Student: What is the target, and where is its site?

Tutor: It is a HIT family protein from Bacteroidota. The site consists mostly of loops, with a short stretch of helix and an edge of strand.

Student: Here is the target: MSEMSVTCPFCNLKGEIEIICETENCIAFYDGFPVNPGHALVIPKRHIANYFELSCEEIQEMQIVLRRVKGIIDERYHPDGFNIGVNVNEAAGQSVFHVHMHLIPRYKDDVENPKGGVRGVIPHKQKY

And the starting nanobody: EVQLVESGGGLVQAGGSLRLSCVASGITSEIYLEAWYRQPPGNERDWVATITRVKTVLADSVKGRFTVSRDNAKNTLYLQMNSLEPEDTATYYCWDNSGGIWGQGTLVTVSS

Tutor: Numbering is sequential along each chain, not by an antibody scheme, and all substitutions are in the binder. Every structure, and every gain, loss or neutral effect, is a computational estimate rather than a measurement. Each round is compared with the template, the best design so far.

Student: What does p.Lys55Ile do? In CDR2, Lys55 forms a salt bridge with target Asp80 and a hydrogen bond to the His78 backbone.

Tutor: The variant is far less likely to bind, by the model, and has no reliable pose. Isoleucine's hydrocarbon side chain can supply neither interaction, which probably explains the drop.

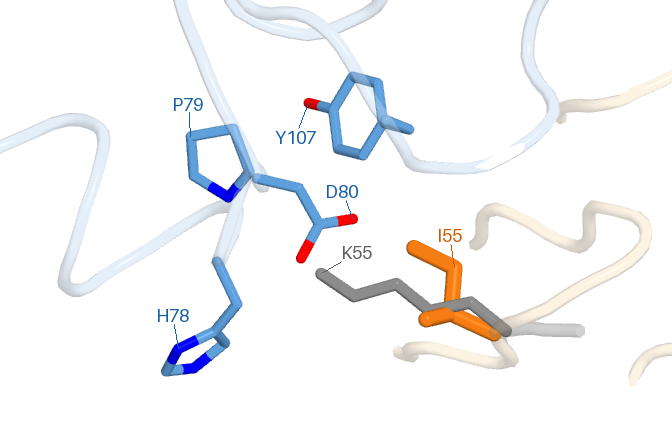
p.Lys55Ile overlaid on the earlier pose near target His78 and Asp80, with the old side chain gray, the new one orange and target residues blue. Each close-up shows one of several predicted models, with close polar atoms joined by dashes; the text follows the consensus of the predictions, so the two can differ.

Student: And p.Lys55Gly, at that same contact?

Tutor: It scores far below the template, with its placement uncertain. Removing the side chain fares like making it hydrophobic, suggesting that lysine's charge and reach matter.

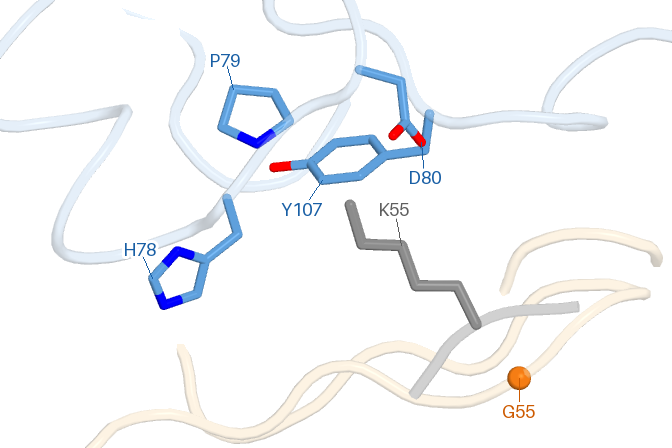
p.Lys55Gly near target His78 and Asp80.

Student: Leu33, in CDR1, packs against target Pro37, Tyr107 and Asp110. What about p.Leu33Phe?

Tutor: That is computed to be unfavorable, and no dependable pose emerges. Phenylalanine stays hydrophobic, but its rigid ring may not fit where leucine does.

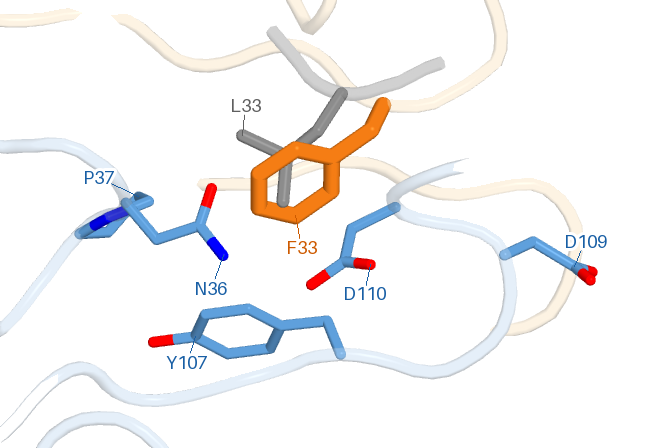
p.Leu33Phe near target Pro37, Tyr107 and Asp110.

Student: How does p.Val57Phe fare? This CDR2 valine rests on target His78.

Tutor: The score falls far below the template's. The model cannot place the binder with confidence, so crowding against the histidine is only a guess.

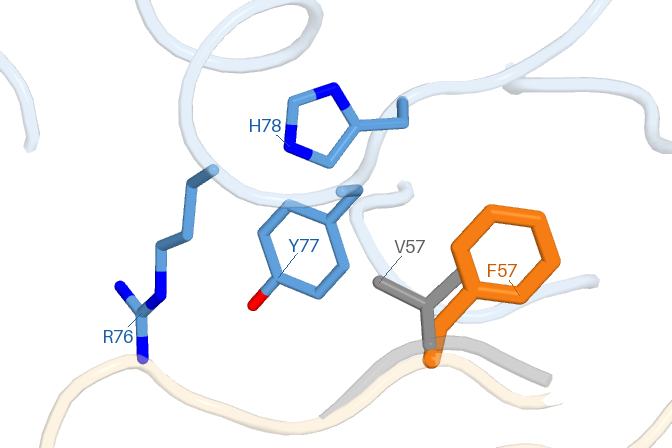
p.Val57Phe overlaid on the earlier pose near target Tyr77 and His78.

Student: What of p.Leu33Lys, where the leucine touches target Asp110 as well as Pro37 and Tyr107?

Tutor: By the model, binding becomes much less likely, and the pose is unresolved. Despite the nearby aspartate, partly burying a charge against proline and tyrosine is probably costly.

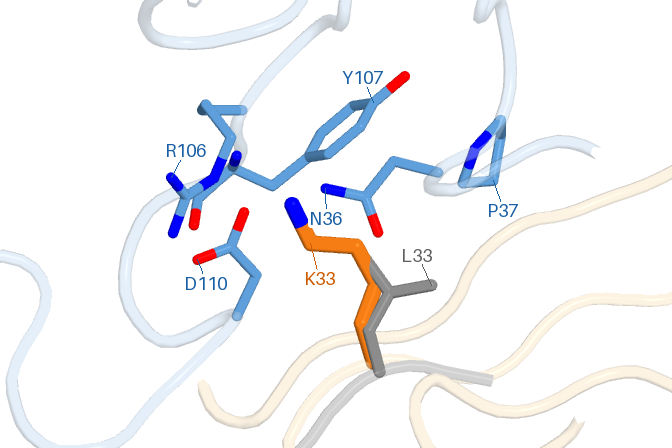
p.Leu33Lys overlaid on the earlier pose near target Pro37, Tyr107 and Asp110.

Student: Next is p.Tyr32Trp + p.Lys55Tyr. Tyr32, in CDR1, lies along target Asp110, Val111 and Glu112, hydrogen bonding to the last, while Lys55 holds His78 and Asp80.

Tutor: The pair is computed to be strongly unfavorable, with no trustworthy pose. Losing the lysine's charge could suffice, so tryptophan's own effect is unknown.

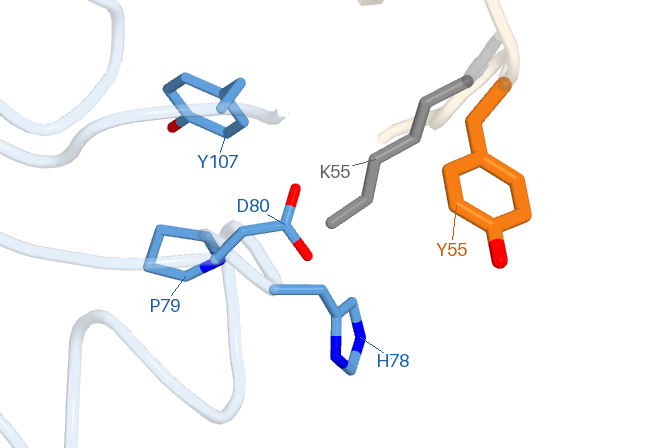
p.Lys55Tyr overlaid on the earlier pose near target His78 and Asp80.

Student: And p.Leu33Met + p.Asn97Ser? Leu33 sits against target Pro37, Tyr107 and Asp110, and Asn97, in CDR3, hydrogen bonds to the Asp110 backbone.

Tutor: This scores about level with the template, which stays. Met33 trades target Pro37 for Asn36, and Ser97 only grazes Asp110. Binder Thr52 gains a hydrogen bond to the target's Lys108 backbone and contact with Asp109. Flexible, nonpolar methionine may substitute adequately, or gains may offset losses.

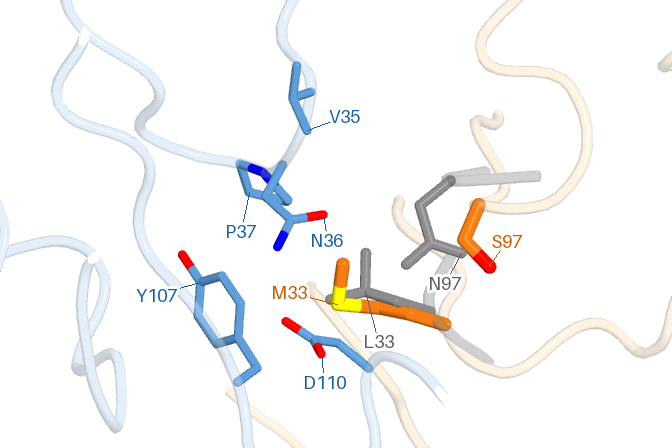
p.Leu33Met + p.Asn97Ser near target Asn36, Pro37, Tyr107 and Asp110.

Student: Arg53, in CDR2, just brushes target Asp109. What happens with p.Arg53Lys?

Tutor: It scores above the template and replaces it. Lysine also hardly reaches Asp109, but binder Thr52 engages the target's Lys108 backbone and Asp109, and binder Lys55 packs against Asp80. Perhaps the loop settles better, though those Thr52 contacts also appear in the previous, neutral round.

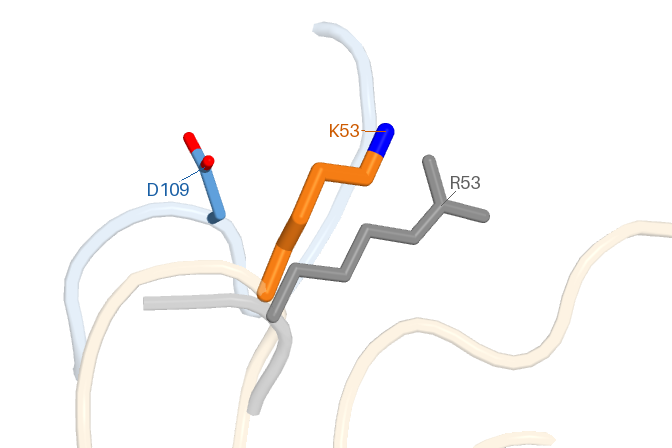
p.Arg53Lys near target Asp109.

Student: What about p.Leu33Gln, at the contact with target Pro37, Tyr107 and Asp110?

Tutor: The model finds it far less likely to bind. Gln33 keeps only Asp110, and binder Asn97 loses a hydrogen bond that the template makes to target Asn36. A polar amide seems a poor partner for the proline and tyrosine rings.

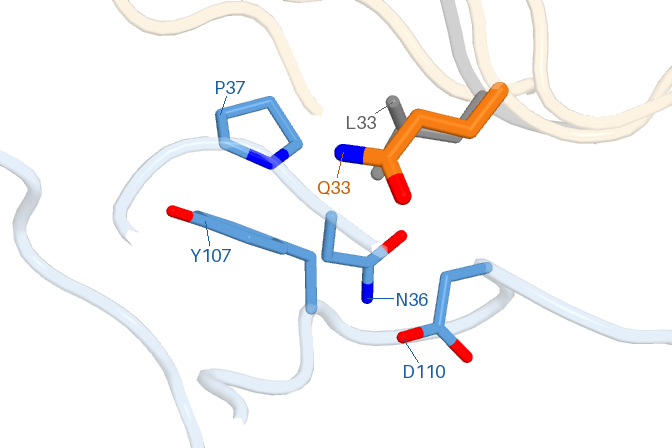
p.Leu33Gln near target Asn36, Pro37, Tyr107 and Asp110.

Student: And p.Leu33His, in that same spot?

Tutor: It scores far below the template, without a settled pose. Histidine is both polar and ring-shaped, two features this position appears to resist.

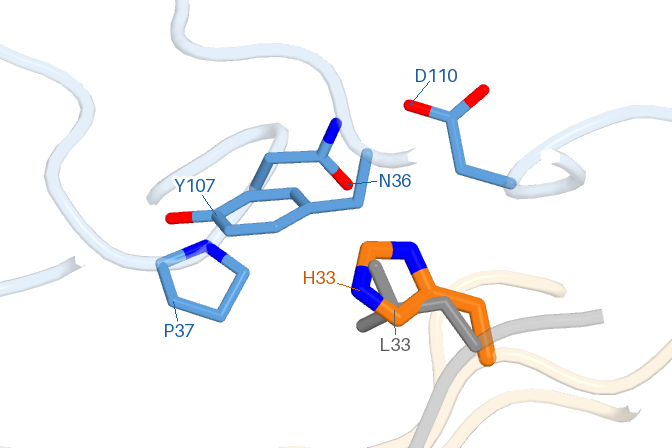
p.Leu33His near target Pro37, Tyr107 and Asp110.

Student: Ser29, in CDR1, makes no consistent target contact. What does p.Ser29Tyr do?

Tutor: It is computed to be favorable and joins p.Arg53Lys in the template. Tyrosine makes no consistent contact either, so the interface does not explain the gain.

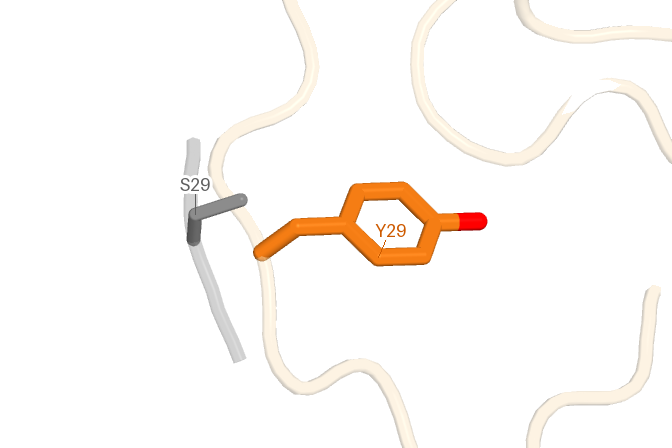
p.Ser29Tyr, with no target residue close enough to draw.

Student: How about p.Asn97His? Asn97 now hydrogen bonds to target Asn36 and the Asp110 backbone.

Tutor: Binding is much less likely, by the model, and no firm pose is found. The larger ring probably cannot reproduce the amide's bonding geometry.

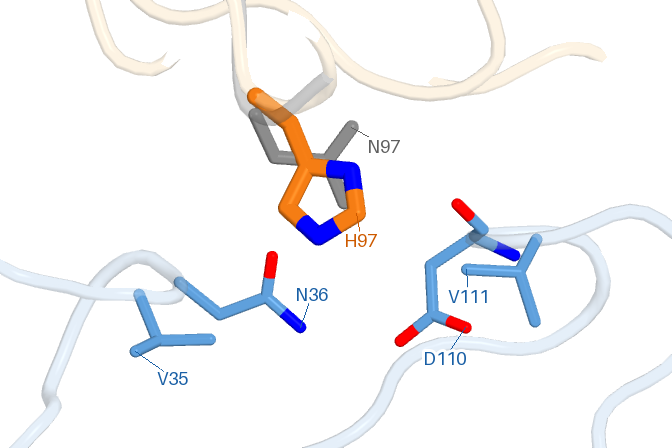
p.Asn97His near target Asn36 and Asp110.

Student: Thr52, in CDR2, hydrogen bonds to the target's Lys108 backbone and touches Asp109. What comes of p.Thr52Val?

Tutor: It scores below the template. Val52 keeps the Asp109 contact but not the hydrogen bond. Binder Val54 leaves target Lys108 and Asp109, and binder Lys55 loses its bond to His78, although binder Lys53 and Trp102 pick up target Asp109 and Pro34, respectively. Valine closely matches threonine's shape, so the hydroxyl probably anchors this loop.

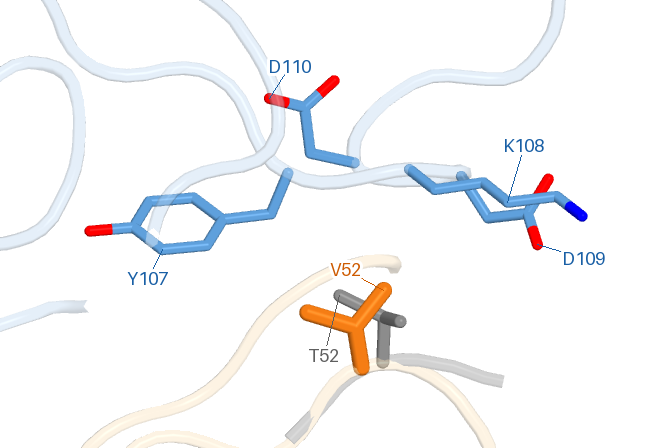
p.Thr52Val near target Lys108 and Asp109.

Student: Consider p.Leu33His + p.Asn97Ser, changing the leucine against target Pro37, Tyr107 and Asp110 and the asparagine bonded to Asn36 and Asp110.

Tutor: Together they are computed to be highly unfavorable, leaving the pose in doubt. Histidine alone gives a large drop too, and serine does not rescue it.

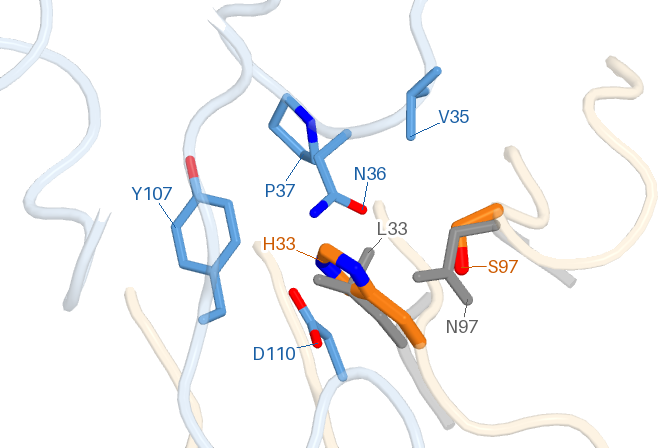
p.Leu33His + p.Asn97Ser near target Asn36, Pro37, Tyr107 and Asp110.

Student: Val54, in CDR2, packs against target Lys108 and Asp109. What about p.Val54Leu?

Tutor: That lands far below the template. Leu54 has no lasting target contact, so the longer side chain may not fit beside this loop.

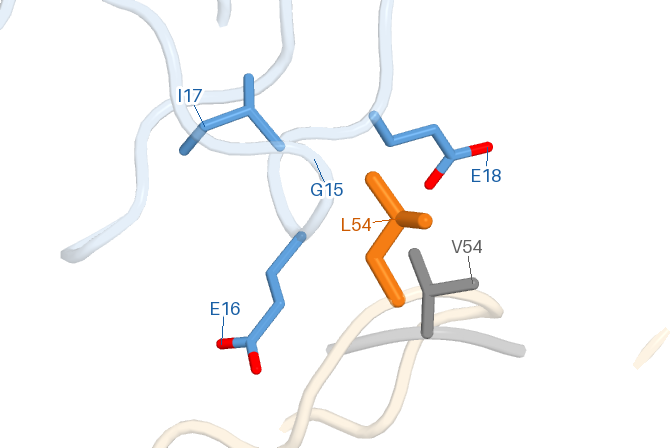
p.Val54Leu, with the old binder overlaid on the new pose, near target Glu16, Ile17 and Glu18.

Student: And p.Glu34Met + p.Val54Ser? Glu34, in CDR1, has no regular target contact, while Val54 meets target Lys108 and Asp109.

Tutor: This variant is more likely to bind, by the model, and becomes the template. Ser54 still touches Lys108 and now hydrogen bonds to Asp109, while Met34 makes no regular contact. Binder Glu44 gains packing and a backbone hydrogen bond at target Ile17, and binder Thr50 reaches Tyr107. A small hydroxyl plausibly suits this charged loop, but neither substitution can be credited alone.

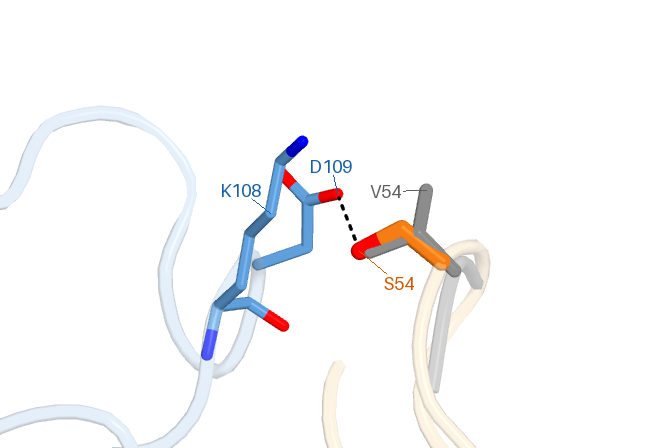
p.Val54Ser near target Lys108 and Asp109.

Student: On this template, how does p.Leu33Phe fare? Leucine still contacts target Pro37, Tyr107 and Asp110.

Tutor: It is computed to be very unfavorable, again without a credible pose. The ring seems no easier to accommodate in this background.

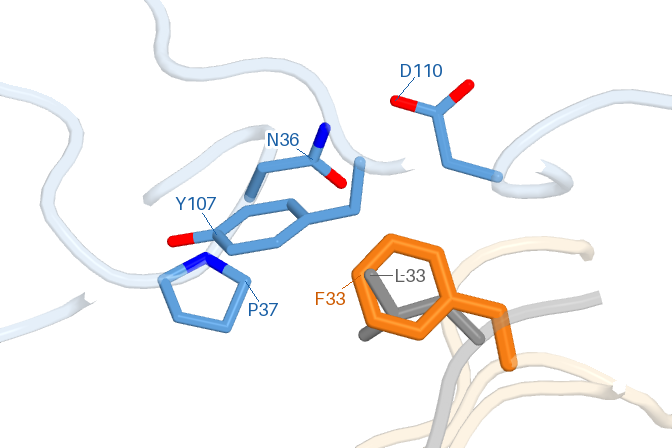
p.Leu33Phe near target Asn36, Pro37, Tyr107 and Asp110.

Student: Ser98, in CDR3, has no stable contact with the target. What does p.Ser98Thr do?

Tutor: The score is essentially unchanged, and the template keeps serine. Threonine also stays clear of the target, so its extra methyl probably matters little.

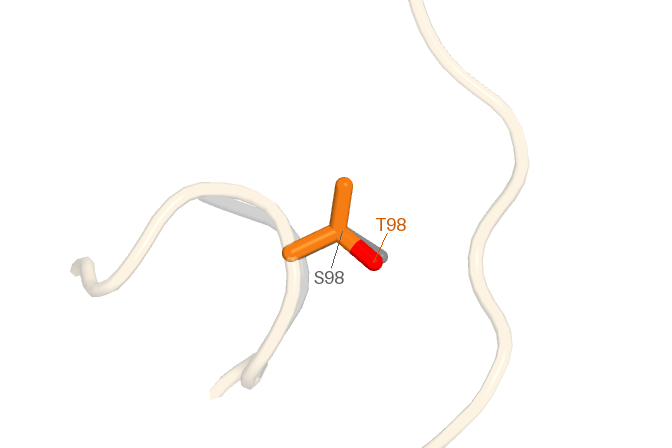
p.Ser98Thr, with no target residue close enough to draw.

Student: What about p.Lys55Arg + p.Trp95Gly? Lys55 engages target His78, Asp80 and Tyr107, and Trp95, in CDR3, covers target Pro34, Val35, Asn36 and Pro37.

Tutor: The model rates this far less likely to bind. Arg55 preserves the hydrogen bond and salt bridge but loses Tyr107. Gly95 holds none of tryptophan's contacts, and binder Asn97 loses its bond to target Asp110. The missing ring is the likelier cause, though the round does not isolate it.

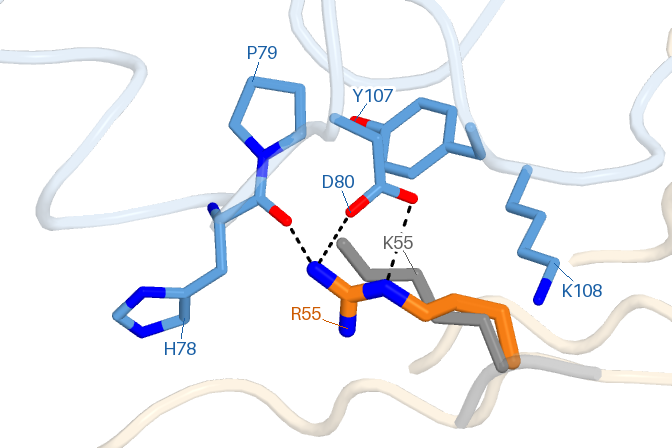
p.Lys55Arg near target His78, Asp80 and Tyr107.

Student: Which design is best overall?

Tutor: The one carrying p.Ser29Tyr + p.Glu34Met + p.Arg53Lys + p.Val54Ser. It scores far above the start and has a confidently predicted interface, though real binding is unknown.

Its sequence is: EVQLVESGGGLVQAGGSLRLSCVASGITYEIYLMAWYRQPPGNERDWVATITKSKTVLADSVKGRFTVSRDNAKNTLYLQMNSLEPEDTATYYCWDNSGGIWGQGTLVTVSS

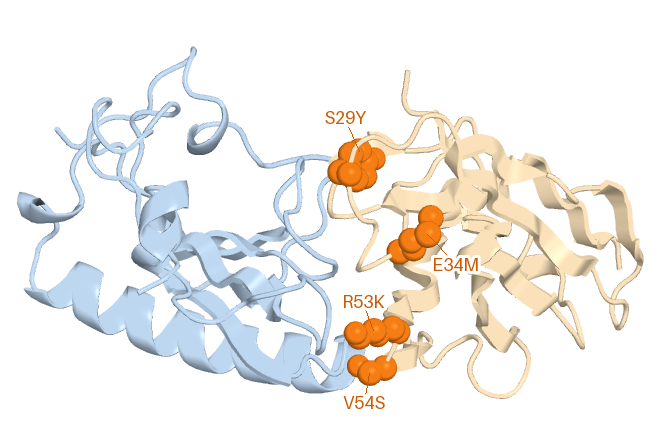
The final complex, target pale blue and binder pale orange, with side chains that differ from the start as orange spheres.

Student: So what does this target want from a binder?

Tutor: The predictions favor a nonpolar, non-aromatic side chain at binder position 33, against target Pro37 and Tyr107, with Trp95 covering target Pro34 through Pro37. Around these, they favor well-placed polar groups: Lys55 for target Asp80 and His78, Thr52 for the Lys108 backbone, and Asn97 for Asn36 and Asp110. Position 54 seems to suit a small residue, with serine reaching target Asp109. Binder Tyr32 at target Glu112, and framework Asp46 and Trp47 at target Arg76 and Tyr77, persist but are never tested alone.

The predictions argue against rings or polar groups at binder position 33, losing the charge at 55 or the hydroxyl at 52, and added bulk at 54, 57 or 97.